# Reading a Minibinder Interface, One Side Chain at a Time

On the surface of a DNA2/NAM7 helicase-like C-terminal domain-containing protein from Capnocytophaga, two helices form a largely hydrophobic patch, bordered by polar side chains and lysine-bearing loops. A 68-residue minibinder is modelled to cover this patch with its second and third helices. Nothing here comes from an assay: every structure and every effect on binding is a computed prediction.

The target sequence: MVKGTKDKNEQEYIGESCWFDVVGNGSGDSQVINEEIELLKEKISGLRKTYLGDIYVISPFKAVADKCREALNNFENVQCGTIHTFQGKEADVVFLVLGSHPDKVGSRQWASSKPNMLNVALTRAKKRCYVIGNKELWSQQPYFSVMAETMQ

The starting binder: MDEEIKKIIFEFQKFFSKGGSEQDKLVAKFLKKLYEKKEEYSKEVLEMLEEVLKNFKKKLDKFLKKLQ

Here is the predicted structure of the unmutated complex.
């Protein structure tokens, strides 16, 4: 029997845990980056072809989490929220949707002032963690710079 | 305190190099890199490391039971 390589029936999800680099535009005072939301929808739609279990979508910003929830309302077993929402919970697949208007470095500094966001995202994911956000901008922040080095 | 955290990270990495999932290996790699930069971060880094290690305590305890 085959050994040492993945069985073709092994759950692949949408690939290895990684950072999906998204460069998008902000709008007004919103932390929502629509390009991130569209990529999230695309990835979850693809994931649902083979995986029907729980998916958590976590964001540092409530407005982003709310937009994700609205955008994903037609998918079953998807929960969206901030880090507080998922205390004590876990799922096989977690998406971390970063957001942040490009001009608002203060919001990124606030979100990265403590390691809590990455701690929750990494520890709630049993199998895969996918980051969606502007890698260049977020890599300039504590903890996220380390995550960018860690993920391919 | 610092030595305790270092020991736990080392055992965590040792455990997952032998049989951890890809997610466990990712977490271990992230924690190691973060610990290597602890001088750039404040007391909060040490508190975060403790918190993260609590989340993986179950896995570490299981590993230690397999040793004896």
């Amino acid at each position: 029997m085959v050994k040492g390589t993945k069985d073709k029936n092994e759950q692949e999800y949408i690939g290895e845990s990684c950072w999906f680099d998204v460069v998008g535009n902000g709008s007004g005072d919103s932390q929502v980056i629509n390009e991130e939301i569209e990529l999230l929808k695309e990835k979850i739609s693809g994931l649902r072809k083979t995986y029907l279990g729980d998916i958590y979508v976590i964001s540092p910003f409530k407005a982003v989490a709310d937009k994700c929830r609205e955008a994903l309302n037609n998918f079953e077993n998807v929960q969206c929220g901030t880090i507080h929402t998922f205390q004590g919970k876990e799922a096989d697949v977690v998406f971390l949707v970063l957001g942040s208007h490009p001009d608002k470095v203060g919001s990124r500094q606030w979100a990265s002032s403590k390691p809590n966001m990455l701690n929750v995202a990494l520890t709630r994911a049993k199998k895969r963690c996918y980051v969606i956000g502007n890698k260049e901008l977020w890599s300039q922040q504590p903890y996220f710079s380390v995550m960018a080095e860690t993920m391919q | 305190m610092d030595e305790e955290i270092k020991k736990i990270i080392f055992e965590f990495q040792k455990f997952f190099s032998k049989g951890g999932s890809e997610q466990d290996k990712l977490v271990a790699k992230f924690l190691k890199k973060l610990y290597e930069k602890k001088e750039e971060y404040s007391k909060e880094v040490l508190e975060m490391l403790e918190e993260v290690l609590k989340n993986f305590k179950k896995k570490l305890d299981k590993f230690l039971k397999k040793l004896q």

Each mutant carries one binder mutation and is compared with the parent, meaning the best design so far.

## Helix 3 beside the target's Tyr143

The binder's Val45 rests against the target's Tyr143. Would the V45T mutant lose its grip? No, its predicted grip stays about the same, and the parent is kept. Threonine hydrogen-bonds to Tyr143 and touches the target's Pro115, while the binder's Met48 reaches the target's Lys114. The new bond may only repay the cost of taking a hydroxyl out of water.

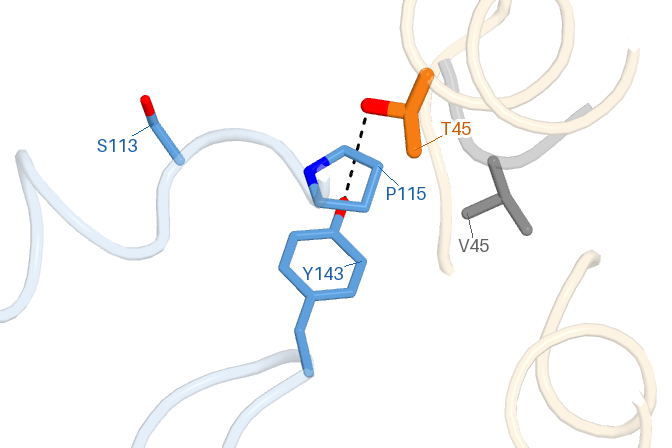
V45T, with the old side chain in gray, the new one in orange, and the target's Ser113, Pro115 and Tyr143 in blue. These views use one predicted model apiece and draw its polar contacts as dashes; some don't hold up in repeat predictions, and the text doesn't count them.

## Helix 2 over the target's Leu122 and Met151

The binder's Leu26 nestles among the target's Leu122, Thr150 and Met151. Is L26T harmful or helpful? Harmful, according to the prediction. The mutant cannot be placed reliably on the target, perhaps because the shorter, more polar threonine leaves this greasy spot poorly covered.

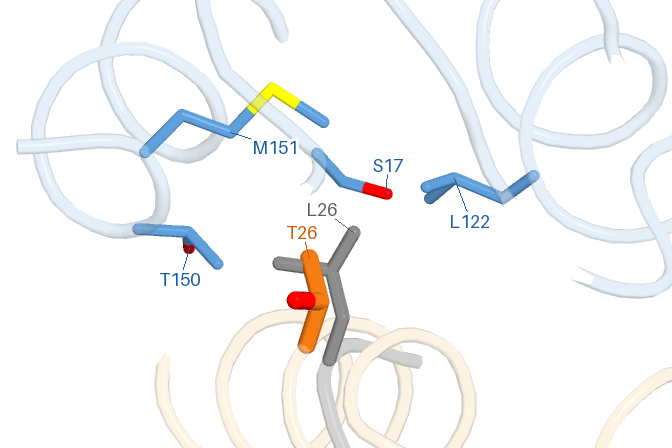
L26T beside the target's Ser17, Leu122, Thr150 and Met151.

L26H replaces the same leucine with a ring. Is that a gain or a loss for binding? A large predicted loss, again with no dependable binding arrangement. Histidine has bulk, but it is flat and polar, which suggests that the site needs leucine's oily character or shape as well as its size.

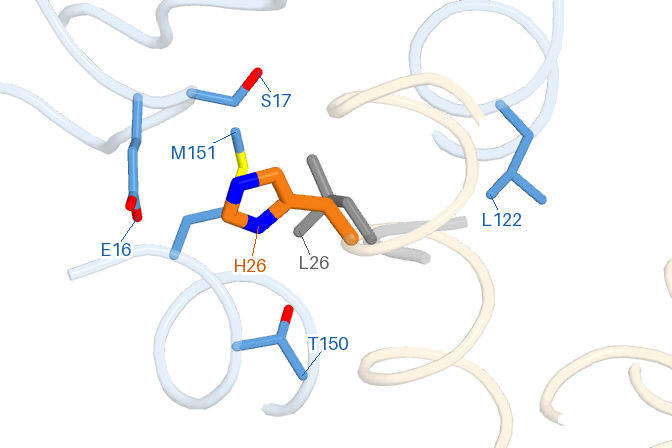
L26H with the target's Glu16, Ser17, Leu122, Thr150 and Met151.

## Helix 3 against the target's Asn119

The binder's Val52 touches the target's Asn119. Does V52M raise, lower or preserve binding? It raises predicted binding, and this mutant becomes the parent. Methionine keeps the Asn119 contact and extends to the target's Pro115, while the binder's Met48 picks up the target's Lys114 and Asn116. A longer, flexible side chain probably lets this helix settle more snugly.

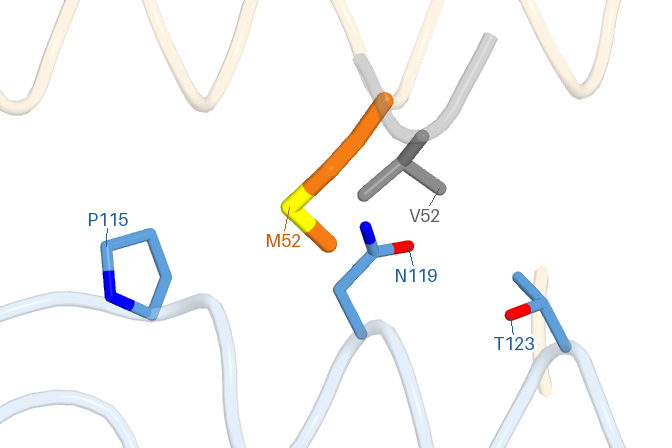
V52M near the target's Pro115, Asn119 and Thr123.

## Helix 2 across the two target helices

The binder's Phe30 spans the target's Leu118 and Leu122 on one helix and Val146, Met147 and Thr150 on the other. Does F30Q damage the interface? Yes, modelled binding suffers badly, and no convincing placement emerges. Glutamine's polar amide is presumably a poor substitute for a broad ring among these mostly hydrophobic neighbors.

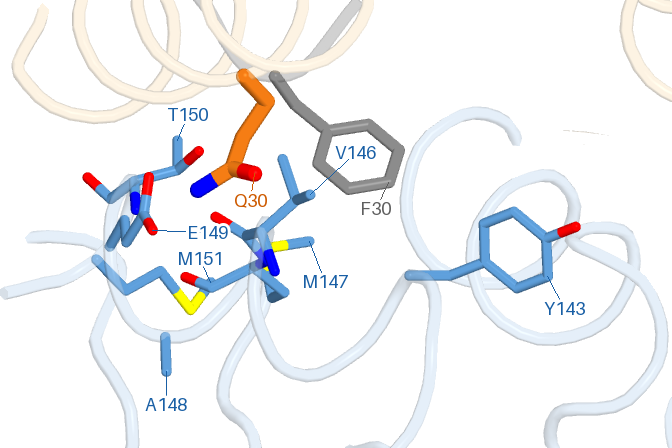
F30Q laid onto the parent's pose, with target residues including Tyr143, Val146, Met147 and Thr150.

F30D puts a negative charge in place of that same bridging ring. Would this mutant lose its grip? Yes, its grip is expected to loosen. The binder adopts a different pose, in which its Asp30 forms a salt bridge with the target's Arg124. Burying a carboxylate is costly, which may be why the original arrangement is abandoned.

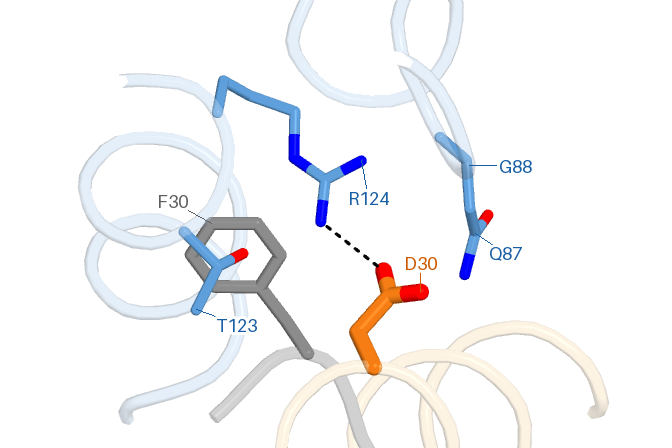
F30D with the parent laid onto the new pose, beside the target's Gln87, Gly88, Thr123 and Arg124.

One turn along, the binder's Leu34 lies against the target's Tyr143 and Val146. Is L34Y harmful or helpful? Very harmful, the prediction says. The mutant has no trustworthy pose to inspect, but a rigid, hydroxyl-tipped ring may be too large for the space that leucine occupies.

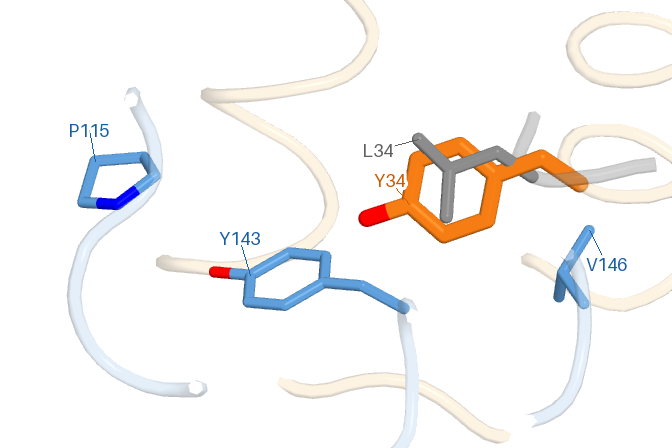
L34Y with the target's Pro115, Tyr143 and Val146.

## The rim and the binder's loops

On helix 3, the binder's Glu44 forms a salt bridge with the target's Lys114. Does the charge-removing E44Q raise, lower or preserve binding? It raises predicted binding substantially, and joins V52M in the parent. Glutamine only grazes Lys114, and the binder's Met48 loses touch with the target's Pro115. These contacts do not explain the gain, but they show that a modelled salt bridge can be dispensable.

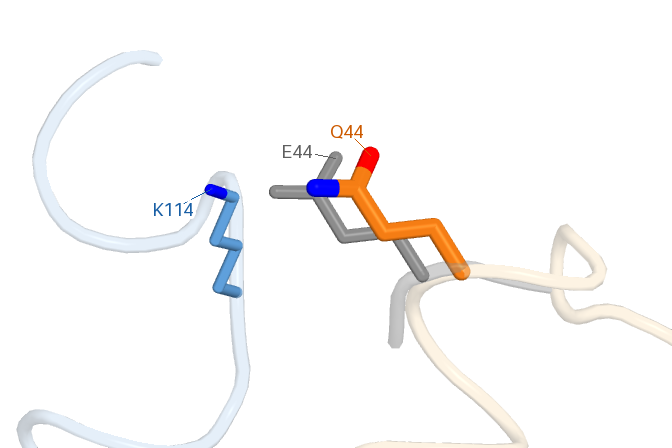
E44Q opposite the target's Lys114.

The binder's Tyr41, in the loop between helices 2 and 3, leans on the target's Tyr143. Does Y41E damage the interface? Yes, predicted binding suffers severely. Glutamate finds no lasting partner and the binder shifts. Its Met48 gains the target's Pro115, Leu118 and Asn119, but its Lys33 and Lys37 leave the target's Val146, and its Gln23 loses a hydrogen bond to the target's Ser17. The aromatic contact may help keep the binder aligned.

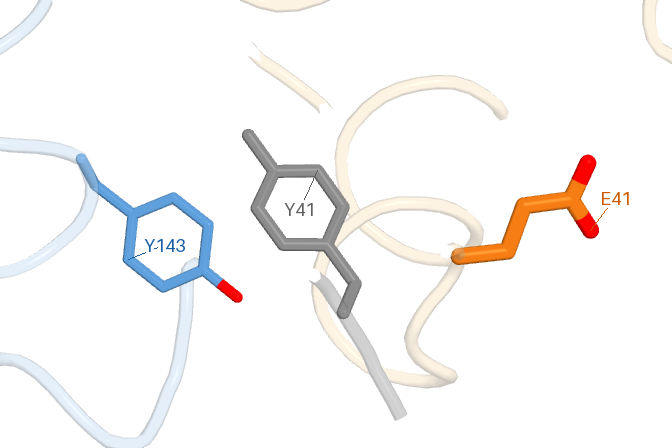
Y41E next to the target's Tyr143.

In the loop before helix 2, the binder's Ser21 just brushes the target's Lys126. Would the S21W mutant lose its grip? Yes, its computed grip loosens sharply. Tryptophan makes no consistent contact, and the pose moves. The binder's Met48 trades the target's Lys114 for Asn119, while its Lys33 and Val45 lose the target's Val146 and Pro115, respectively. The bulky ring may disturb a turn suited to a small residue.

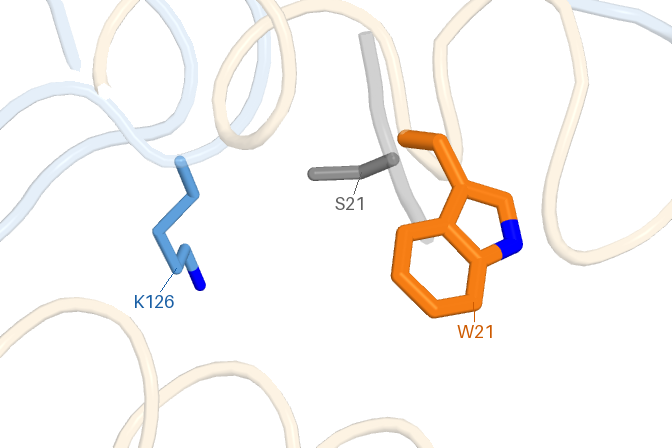
S21W next to the target's Lys126.

## Along the binding face of helix 2

The binder's Gln23 hydrogen-bonds to the target's Ser17 and Leu122 backbone, and lies along the target's Ala125, Lys126 and Lys127. Is Q23P harmful or helpful? Harmful, in the prediction. Proline keeps the packing but cannot donate hydrogen bonds. The binder's Glu22 now touches the target's Glu16 and bonds to Ser17, apparently without making up for the missing amide.

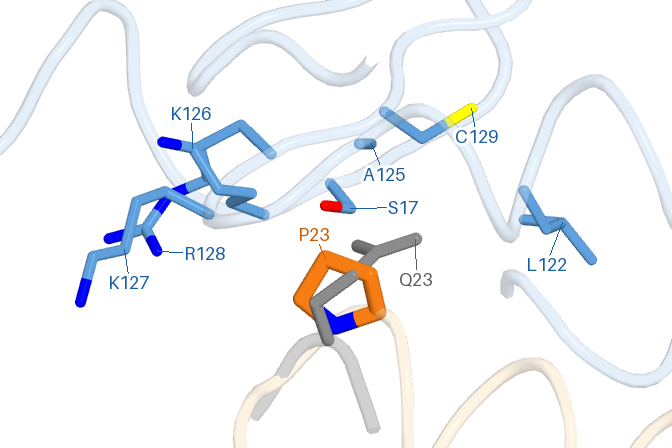
Q23P among target residues including Ser17, Leu122, Ala125, Lys126 and Lys127.

In the current parent, Leu26 contacts the target's Thr150 and Met151. Is L26N a gain or a loss? A heavy predicted loss, with no well-defined complex. Asparagine is close to leucine in size and branching, so, taken with threonine and histidine, it points to polarity as the likely shared problem.

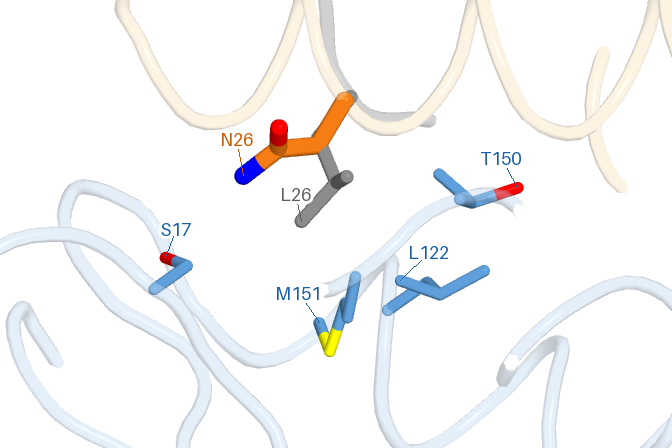
L26N beside the target's Ser17, Leu122, Thr150 and Met151.

The binder's Lys29 lies across the target's Thr150. Does K29R, which keeps the positive charge, raise, lower or preserve binding? It lowers modelled binding a great deal. Arginine only skims Thr150, while the binder's Met48 regains the target's Pro115. Poorer packing at Thr150 may contribute, but such small changes hardly account for the size of the drop.

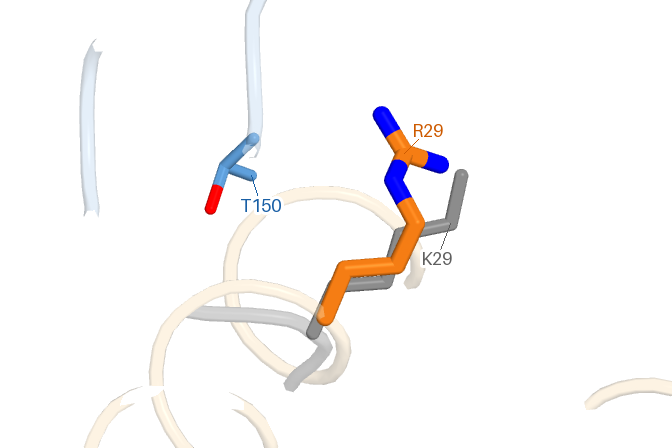
K29R next to the target's Thr150.

Phe30 in this parent touches the target's Leu118, Leu122, Val146 and Met147. Does F30T damage the interface? Yes, binding is predicted to suffer greatly. Threonine keeps the leucines and hydrogen-bonds to the target's Thr150, but loses Val146 and Met147. Contact with the target's Pro115 also passes from the binder's Val45 to its Met48. A hydrogen bond seems unable to replace the ring's hydrophobic reach.

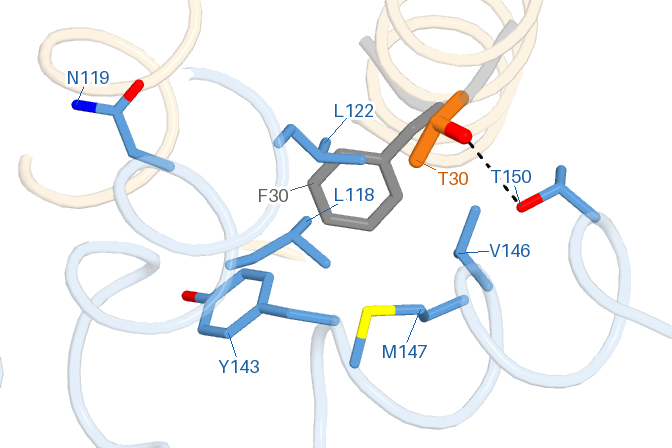
F30T among target residues including Leu118, Leu122, Val146, Met147 and Thr150.

F30W sets a larger ring among the same hydrophobic neighbors. Would this mutant lose its grip? No, its predicted grip is about unchanged, and the parent keeps phenylalanine. Tryptophan retains the old contacts, adds the target's Asn119 and hydrogen-bonds to the target's Tyr143 backbone, while the binder's Met48 touches the target's Pro115. Aromatic coverage appears to be what matters, with the extras bringing no clear benefit.

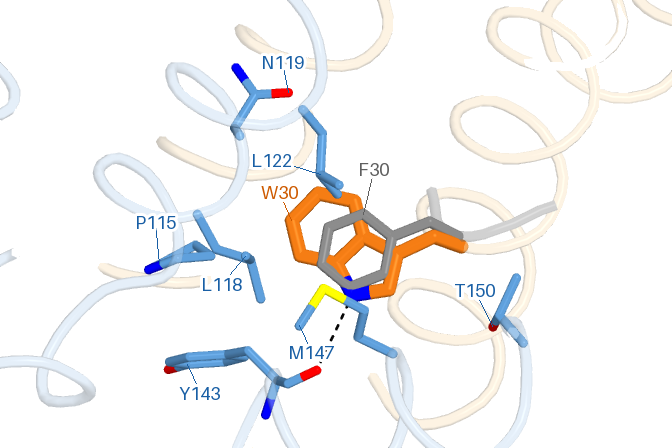
F30W among target residues including Leu118, Asn119, Leu122, Tyr143 and Met147.

F30N swaps the ring between the target's helices for a short amide. Is it a gain or a loss? A steep loss in computed binding, leaving the binder's position uncertain. Like glutamine, asparagine probably offers too little nonpolar surface and is costly to shield from water.

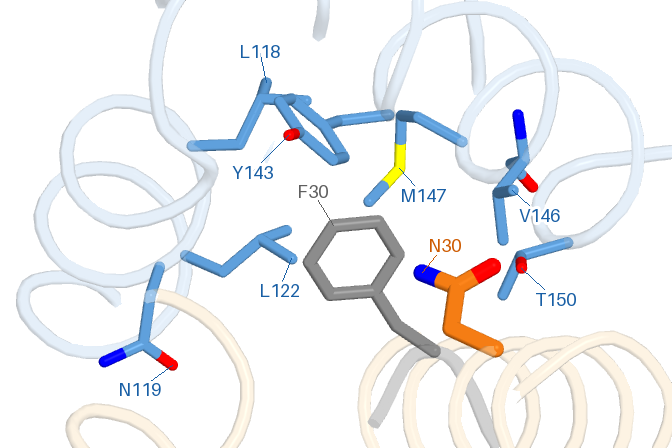
F30N laid onto the parent's pose, with target residues including Leu118, Leu122, Val146 and Met147.

The binder's Val27 sits against the target's Leu122. Is V27Y harmful or helpful? Helpful, by prediction, and the mutation is carried forward. Tyrosine keeps Leu122, extends to the target's Asn119 and Thr123, and hydrogen-bonds to Asn119. Its ring and hydroxyl seem suited to this border between oily and polar surface, even though the binder's Met48 and Met52 lose the target's Asn116 and Pro115, respectively.

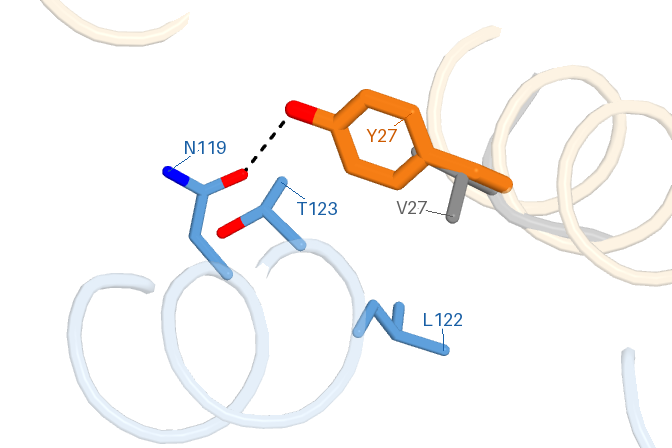
V27Y with the target's Asn119, Leu122 and Thr123.

## The whole interface

The best design in the series combines V27Y, E44Q and V52M. It is predicted to bind far better than the starting binder, and its interface is modelled with confidence.

Its sequence: MDEEIKKIIFEFQKFFSKGGSEQDKLYAKFLKKLYEKKEEYSKQVLEMLEEMLKNFKKKLDKFLKKLQ

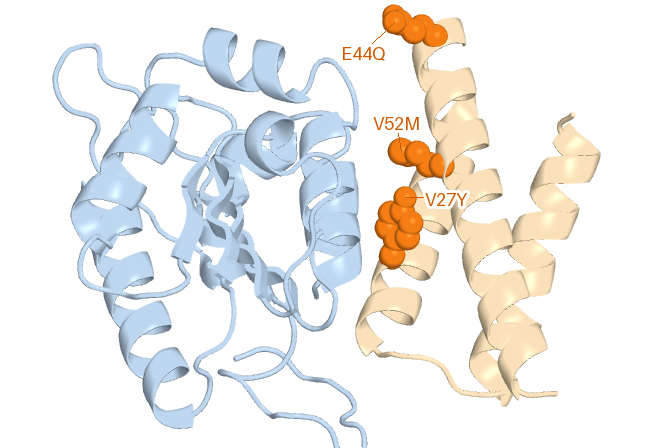
The final complex, with the target in pale blue, the binder in pale orange, and the side chains changed by V27Y, E44Q and V52M as orange spheres.

What does this target want from a binder? The predictions favor a hydrophobic center on helix 2. Binder position 30 needs a large aromatic, phenylalanine or tryptophan, spanning the target's Leu118, Leu122, Val146 and Met147, with leucines alongside at binder positions 26 and 34.

Around that center, they favor the binder's Gln23 for its bond to the target backbone, its Lys29 against the target's Thr150, and its Tyr41 against the target's Tyr143. Near the target's Asn119, longer side chains fare better than valine: tyrosine at binder position 27 and methionine at 52. Neutral glutamine is preferred to glutamate at 44, while 45 accepts valine or threonine.

The predictions argue against polar or charged replacements at binder positions 26 and 30, tryptophan at 21, proline at 23, arginine at 29, tyrosine at 34 and glutamate at 41. An added hydrogen bond or salt bridge is no guarantee of better predicted binding, least of all when it comes at the expense of hydrophobic packing.